# Mutations in a nanobody designed against ThiS

The target was the bacterial sulfur carrier protein ThiS.

Target sequence: MIRVVINGEEQSLERPLTVAEYVASLPVNRRWVAVARNGEVVPRHRWHEILIEEGDVVEVVRMVGGGAPRDGTMVVESRGPDQPTGGERV

Starting nanobody, numbered sequentially along the chain: QVQLQESGGGLVQPGGSLRLSCAASGSTSGIYIMGWYRQDPGKGRELVALILGSGRALYAGSVKGRFTISRDNAKNTVYLEMSSLKPEDTAVYYCNAQASLPGGPDEEFWGQGTQVTVSS

The two are predicted to dock like this:
Amino acid sequence: MIRVVINGEEQSLERPLTVAEYVASLPVNRRWVAVARNGEVVPRHRWHEILIEEGDVVEVVRMVGGGAPRDGTMVVESRGPDQPTGGERV
Amino acid sequence: QVQLQESGGGLVQPGGSLRLSCAASGSTSGIYIMGWYRQDPGKGRELVALILGSGRALYAGSVKGRFTISRDNAKNTVYLEMSSLKPEDTAVYYCNAQASLPGGPDEEFWGQGTQVTVSS
Repeated sequence: MIRVVINGEEQSLERPLTVAEYVASLPVNRRWVAVARNGEVVPRHRWHEILIEEGDVVEVVRMVGGGAPRDGTMVVESRGPDQPTGGERV
Repeated sequence: QVQLQESGGGLVQPGGSLRLSCAASGSTSGIYIMGWYRQDPGKGRELVALILGSGRALYAGSVKGRFTISRDNAKNTVYLEMSSLKPEDTAVYYCNAQASLPGGPDEEFWGQGTQVTVSS
């Protein structure tokens, strides 16, 4: 069991997790988040190698369109055709 | 709509300092993150620093300890104080803002960029 602070809130994890494992447990699209550990952004390509450990302060930040990694190609299909948007509400 | 106006770029010697500013205007009440990205010639944009609505600052490892991001909420302005500059910090620096919309998707806004050149 480790004690961590995530987005300003103290939490307990059963064991150290990689950033990738932790993000996978969240209801977020991993292409749209940035993660920082102890004030340092963890690049997406290092998510599988960087552990969240005892005493870490972690920020998981929802980013639009270009989160942590910049790729020259966005996943345009992530919004899909005919998405429920404000245009259909009355 | 959010408009972002960067300023403060320029030419500086290695080891020098520079301060970038990014003023946000327009529909700014939904902004929850502002930050700085940079783009080297021939590469994609790289995150440099973010400042969260809480005031917490996050940095890329390559700049942590040398750069400081701060925010003046009264002016809707974010600053990037860059010190101990290196030639590898040479890039176009872009301000970025993320805004939350009630019941809709979040939006992202970019400035036009400001050139920082670190060379003798």

All structures and effects described here were predicted by computation, and none was measured in a binding experiment.

## p.Glu108Leu

When p.Glu108Leu was put into the binder's CDR3, predicted affinity for the target rose. Glu108 had rested against the target's Val64, whereas leucine only grazed it in a shifted pose, so closer packing did not explain the gain. Removing a charge from beside a nonpolar side chain may have made that surface less costly to shield from water. This variant became the parent sequence, the design on which further mutations were made and against which they were judged.

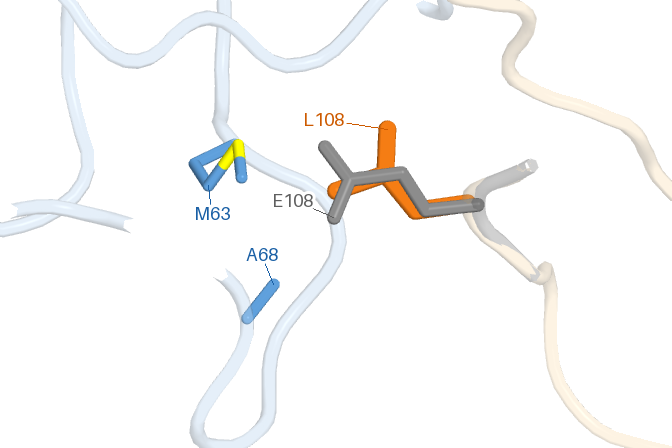
The p.Glu108Leu site near target Met63 and Ala68, with the old binder laid onto the new pose, the old side chain gray, the new one orange and target residues blue. Only one of the repeated predictions is pictured each time, with dashes for its possible hydrogen bonds; some don't hold up in repeat predictions, and the text doesn't count them.

## p.Pro105Arg

Modelled engagement of the target by the p.Pro105Arg variant persisted essentially unchanged. The pose moved, but neither proline nor arginine at this CDR3 position kept a steady contact with the target. Trading a rigid ring for a long, charged side chain probably mattered little because it had no partner. The parent sequence was retained.

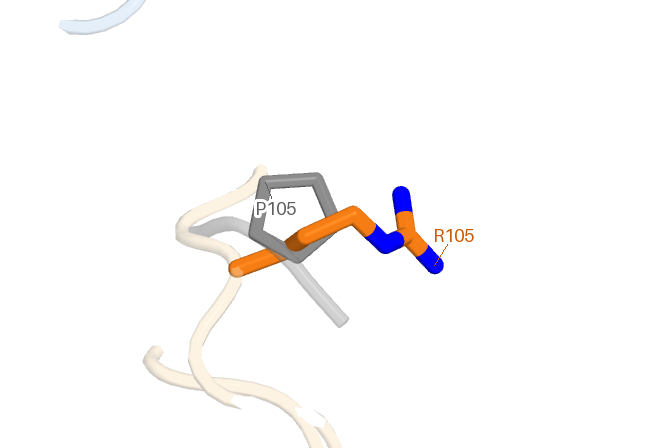
The p.Pro105Arg site, with the old binder laid onto the new pose and no target residue near enough to be drawn.

## p.Asp106Glu

Swapped into the parent sequence, p.Asp106Glu did not appreciably alter predicted binding. Asp106 in CDR3 had brushed the target's Val64 and Arg79, and after a shift in pose the longer glutamate brushed target Glu88 instead. The mutation preserved the negative charge and exchanged only marginal contacts, which may explain its neutrality. It was not adopted at this stage.

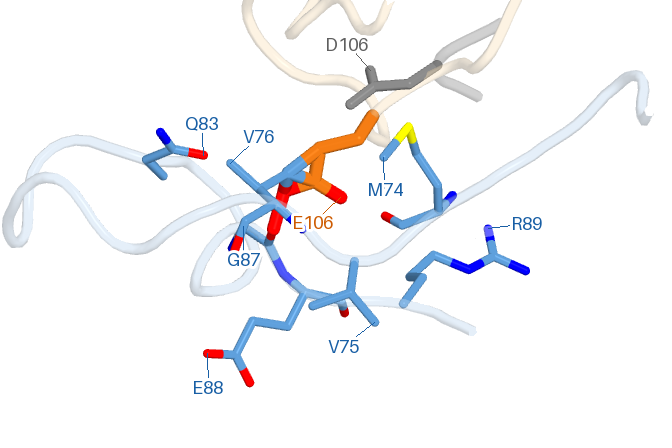
The p.Asp106Glu site among target residues including Met74, Val75, Val76, Glu88 and Arg89.

## p.Tyr59Arg

Our calculations indicated that p.Tyr59Arg strongly disfavored complex formation. Tyr59 in the binder's CDR2 had formed backbone-to-backbone hydrogen bonds with target Gly39 and Val41, but the arginine variant could not be placed reliably on the target. Arginine has the same backbone groups, so the effect was presumably indirect: the tyrosine side chain may have held this segment in position for pairing. The mutation was discarded.

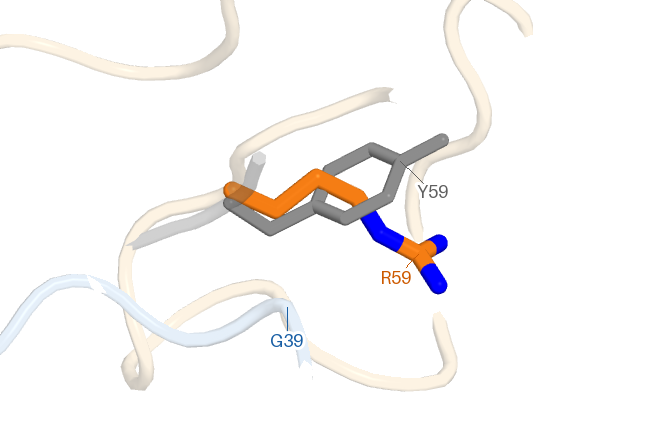
The p.Tyr59Arg site beside target Gly39, with the variant laid onto the earlier pose.

## p.Leu50Ile, p.Asp106Ser and p.Leu108Ile

Together, p.Leu50Ile, p.Asp106Ser and p.Leu108Ile likely disfavored complex formation to a large degree, and no dependable pose emerged. In the parent sequence, Leu50 in CDR2 had no steady target contact, Asp106 lightly touched target Val64 and Arg79, and Leu108 grazed Val64. The isoleucines moved side-chain branching closer to the backbone, while serine removed a charge. Any of these changes could have been responsible, and none was kept.

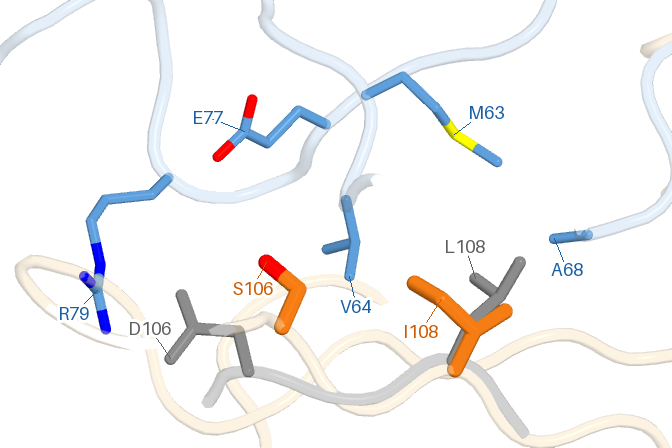
The p.Leu108Ile and p.Asp106Ser sites near target Met63, Val64, Glu77 and Arg79, with the variant laid onto the earlier pose.

## p.Tyr32Ser and p.Ala57Tyr

The variant with p.Tyr32Ser and p.Ala57Tyr was predicted to leave the binder far less able to bind the target. Tyr32 in CDR1 had lain at the edge of target Val64 and Arg79, and Ala57 in CDR2 had just reached target Gly39. With an aromatic ring removed at one site and added at the other, the binder had no convincing placement. The two effects could not be separated, and the parent sequence stood.

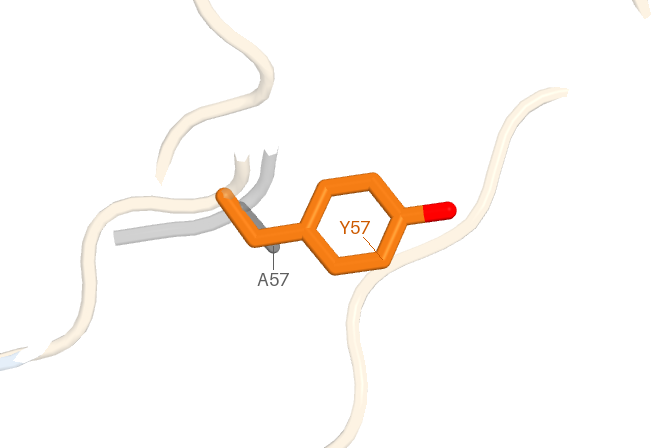
The p.Ala57Tyr site, with the variant laid onto the earlier pose and no target residue within drawing range.

## p.Tyr32Val

When p.Tyr32Val alone was introduced, computed affinity fell sharply and the pose became uncertain. Tyrosine's faint contacts with target Val64 and Arg79 hardly accounted for so large a loss. Its ring may instead have supported the binder's own loops in a way that a short, branched side chain could not. Tyr32 was retained.

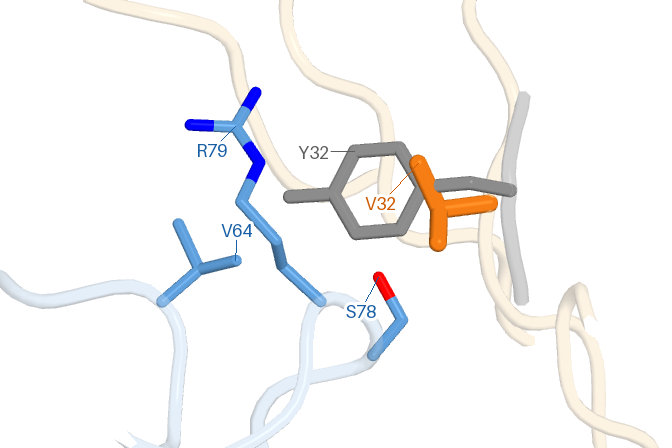
The p.Tyr32Val site near target Val64, Ser78 and Arg79, with the variant laid onto the earlier pose.

## p.Asp106Asn

Predicted engagement by the p.Asp106Asn variant waned severely, leaving no trustworthy pose. Asparagine is nearly the same size as aspartate but carries no charge. Since glutamate had been tolerated, the charge seemed to matter more than the length, perhaps through attraction to target Arg79, which Asp106 had touched only lightly. The mutation was set aside.

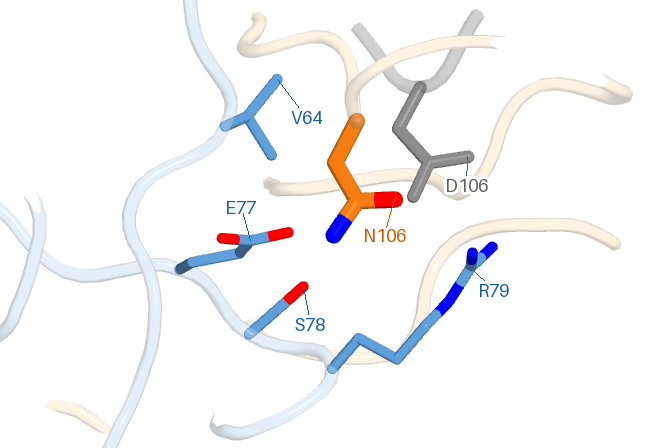
The p.Asp106Asn site near target Val64, Glu77, Ser78 and Arg79, with the variant laid onto the earlier pose.

## p.Arg56Gln, p.Tyr59Phe and p.Glu107Ala

Introduced together into the parent sequence, p.Arg56Gln, p.Tyr59Phe and p.Glu107Ala greatly impaired modelled binding, and the complex could not be positioned with confidence. Arg56 in CDR2 had lain against target Glu59 and formed a salt bridge with it, which neutral glutamine could not do. Phenylalanine removed the hydroxyl from Tyr59, whose backbone had paired with target Gly39 and Val41, and alanine shortened a CDR3 residue that had skimmed target Val64. Loss of the salt bridge was a plausible but untested cause. The variant was dropped.

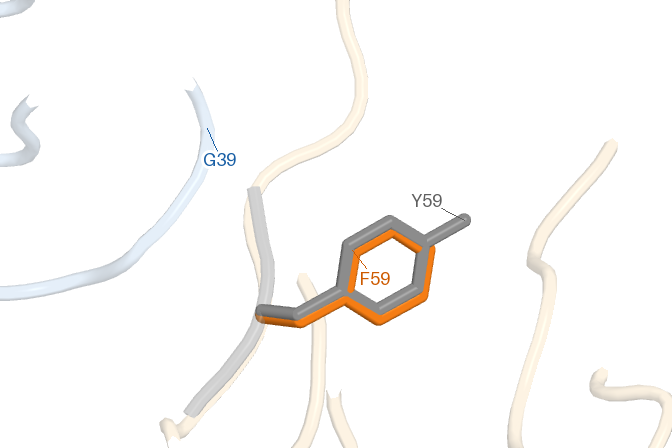
The p.Tyr59Phe site beside target Gly39, with the variant laid onto the earlier pose.

## p.Tyr32His and p.Ile33His

Our calculations indicated that p.Tyr32His with p.Ile33His disfavored complex formation. In a shifted pose, His32 lost tyrosine's light contacts, while His33 settled against target Val61 and Met63, where isoleucine had made no steady contact. The binder's Gln98 also gained a hydrogen bond to the backbone of target Arg62. Losing Tyr32, or placing a polar ring on a nonpolar patch, may have outweighed these additions. Neither mutation was carried forward.

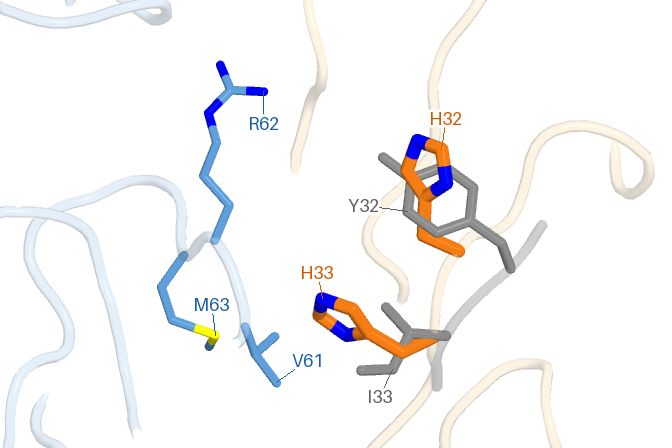
The p.Ile33His and p.Tyr32His sites near target Val61, Arg62 and Met63, with the old binder laid onto the new pose.

## p.Tyr32Gly

The p.Tyr32Gly mutation likely disfavored complex formation severely, and it yielded no reliable pose. Glycine removed the side chain that had grazed target Val64 and Arg79 and gave the CDR1 backbone more freedom. As with valine, the result suggested a structural role for tyrosine beyond its sparse contacts. The parent sequence was unchanged.

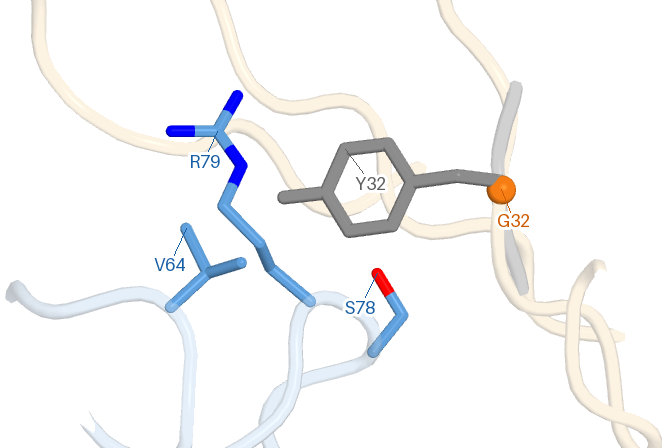
The p.Tyr32Gly site near target Val64, Ser78 and Arg79, with the variant laid onto the earlier pose.

## p.Arg56Lys, p.Pro105Arg and p.Asp106Glu

The combination of p.Arg56Lys, p.Pro105Arg and p.Asp106Glu was expected to leave the binder better able to bind the target. Lys56 kept the positive charge and still lay against target Glu59, although the salt bridge was absent in this model. Arg105 had no steady contact, and Glu106 lightly touched target Arg62 and Val64 in place of Val64 and Arg79.

These contacts did not explain the gain. The two CDR3 mutations had each been neutral alone, so either lysine or an interplay among the changes could have helped. All three entered the parent sequence.

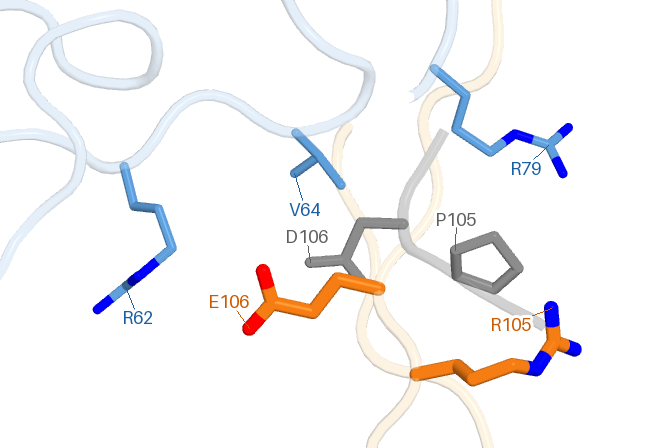
The p.Asp106Glu and p.Pro105Arg sites near target Arg62, Val64 and Arg79.

## p.Ile33Leu and p.Ala57Gly

When p.Ile33Leu and p.Ala57Gly were put into the binder, predicted affinity rose. Leu33 fitted against target Val61, which isoleucine had only grazed in this parent sequence, while Gly57 kept alanine's light touch on target Gly39. The pose shifted, and the binder's Leu52 lost its packing against Val61. Leucine, which branches farther from the backbone, may have suited the nonpolar surface better, though glycine's flexibility could also have contributed. Both mutations were kept.

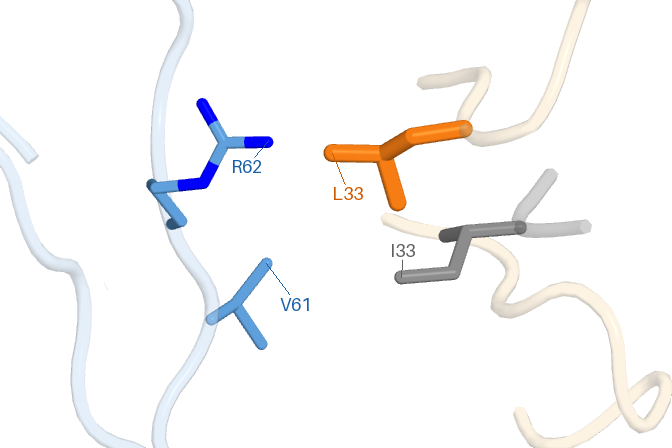
The p.Ile33Leu site beside target Val61 and Arg62.

## p.Tyr32Gln and p.Tyr59Glu

Computed engagement by the variant bearing p.Tyr32Gln and p.Tyr59Glu waned greatly. Gln32 lost tyrosine's slight contacts, by then with target Arg62 and Val64. The binder's Glu59 preserved the backbone hydrogen bonds to target Gly39 and Val41, but the pose moved and framework Lys64 lost its hydrogen bond to the backbone of target Asn38. Backbone pairing alone was therefore insufficient. Either replacement could have caused the loss, and both tyrosines were retained.

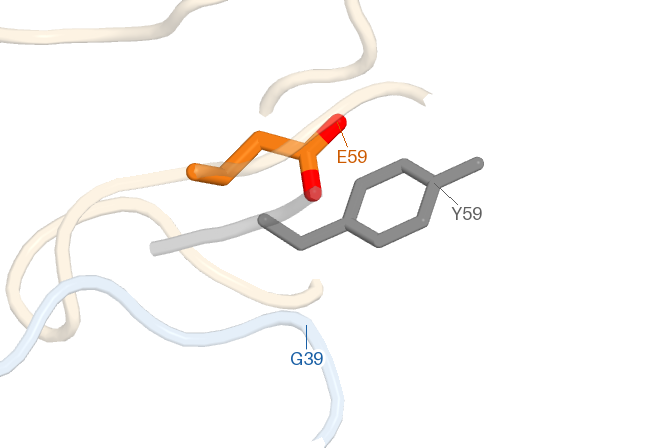
The p.Tyr59Glu site beside target Gly39.

## p.Gly53Ala and p.Glu107Ala

Swapped into the parent sequence, p.Gly53Ala and p.Glu107Ala boosted predicted binding. Position 53 in CDR2 had no steady target contact before or after. Glu107 had skimmed target Val64, whereas Ala107 nestled against target Val76 in a shifted pose, and the binder's Leu33 extended its packing to target Met63. A small nonpolar residue may have suited these valines better than a carboxylate, although Ala53 might also have helped by stiffening its loop. Both mutations joined the parent sequence.

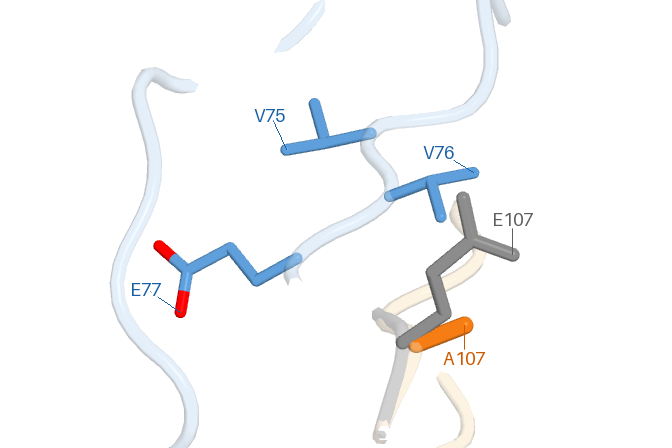
The p.Glu107Ala site near target Val75, Val76 and Glu77, with the old binder laid onto the new pose.

## p.Leu33Asn, p.Arg105Gln and p.Leu108Phe

Our calculations indicated that p.Leu33Asn, p.Arg105Gln and p.Leu108Phe together strongly disfavored complex formation. Asn33 only brushed target Val61, where leucine had covered Val61 and Met63. Position 105 traded faint contacts with target Ser78 and Arg79 for one with Glu77. Phe108 reached target Met63 as well as Val64, and the binder's Leu50 moved from Met63 to Val61 as the pose changed. A polar amide facing the hydrophobic patch was a plausible liability, but no mutation was tested alone. None was adopted.

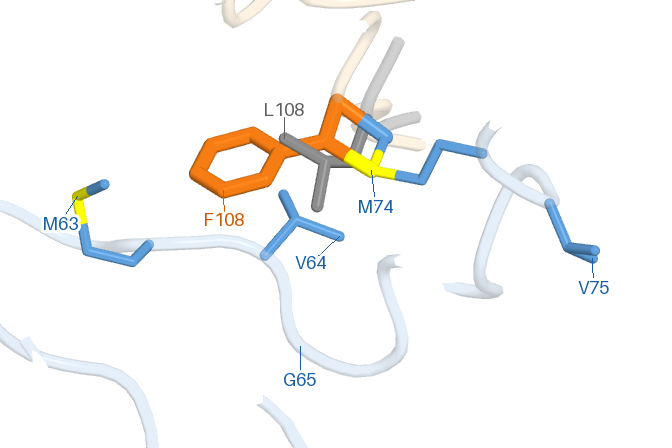
The p.Leu108Phe site among target Met63, Val64, Gly65, Met74 and Val75.

## The resulting design

The best design carried p.Ile33Leu, p.Gly53Ala, p.Arg56Lys, p.Ala57Gly, p.Pro105Arg, p.Asp106Glu, p.Glu107Ala and p.Glu108Leu. It was predicted to bind far better than the starting nanobody, with a confidently modelled interface.

Final sequence: QVQLQESGGGLVQPGGSLRLSCAASGSTSGIYLMGWYRQDPGKGRELVALILASGKGLYAGSVKGRFTISRDNAKNTVYLEMSSLKPEDTAVYYCNAQASLPGGREALFWGQGTQVTVSS

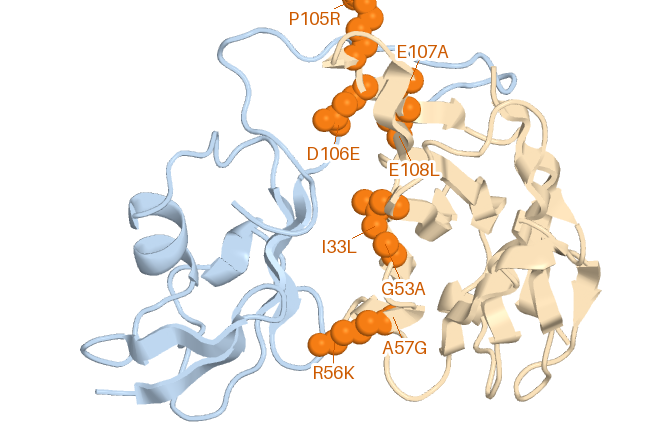
The whole final complex, with the target pale blue, the binder pale orange and side chains that differ from the start shown as orange spheres.

## What the predictions favored against ThiS

The predictions favored aliphatic side chains over the target's hydrophobic surface. In the final model, binder Leu33, Leu50 and Leu52 together covered target Val61 and Met63, Leu108 met Val64, and Ala107 met Val76. Binder Leu47 rested on target Val41, and Leu58 on Ala36, Gly39 and Glu59.

Polar contacts complemented this packing. Binder Lys56 and Glu106 formed salt bridges with target Glu59 and Arg62, respectively, consistent with a preference for a positive charge at 56 and a negative one at 106. Binder Tyr59 paired backbones with target Gly39 and Val41, while Lys64 hydrogen-bonded to the backbone of target Asn38. Binder Gln98 bonded to the backbone of target Arg62 and Val64 and lay against Met63 and Val64.

The predictions argued most directly against replacing binder Tyr32 with a small residue, putting arginine at 59 or neutralizing 106, and every variant that lost either tyrosine fared worse. Polar residues at 33 and a neutral residue at 56 also appeared unfavorable, though only in combination with other mutations. Overall, the models favored uncharged side chains at 107 and 108, leucine at 33, and preservation of both tyrosines and of the charges facing target Glu59 and Arg62.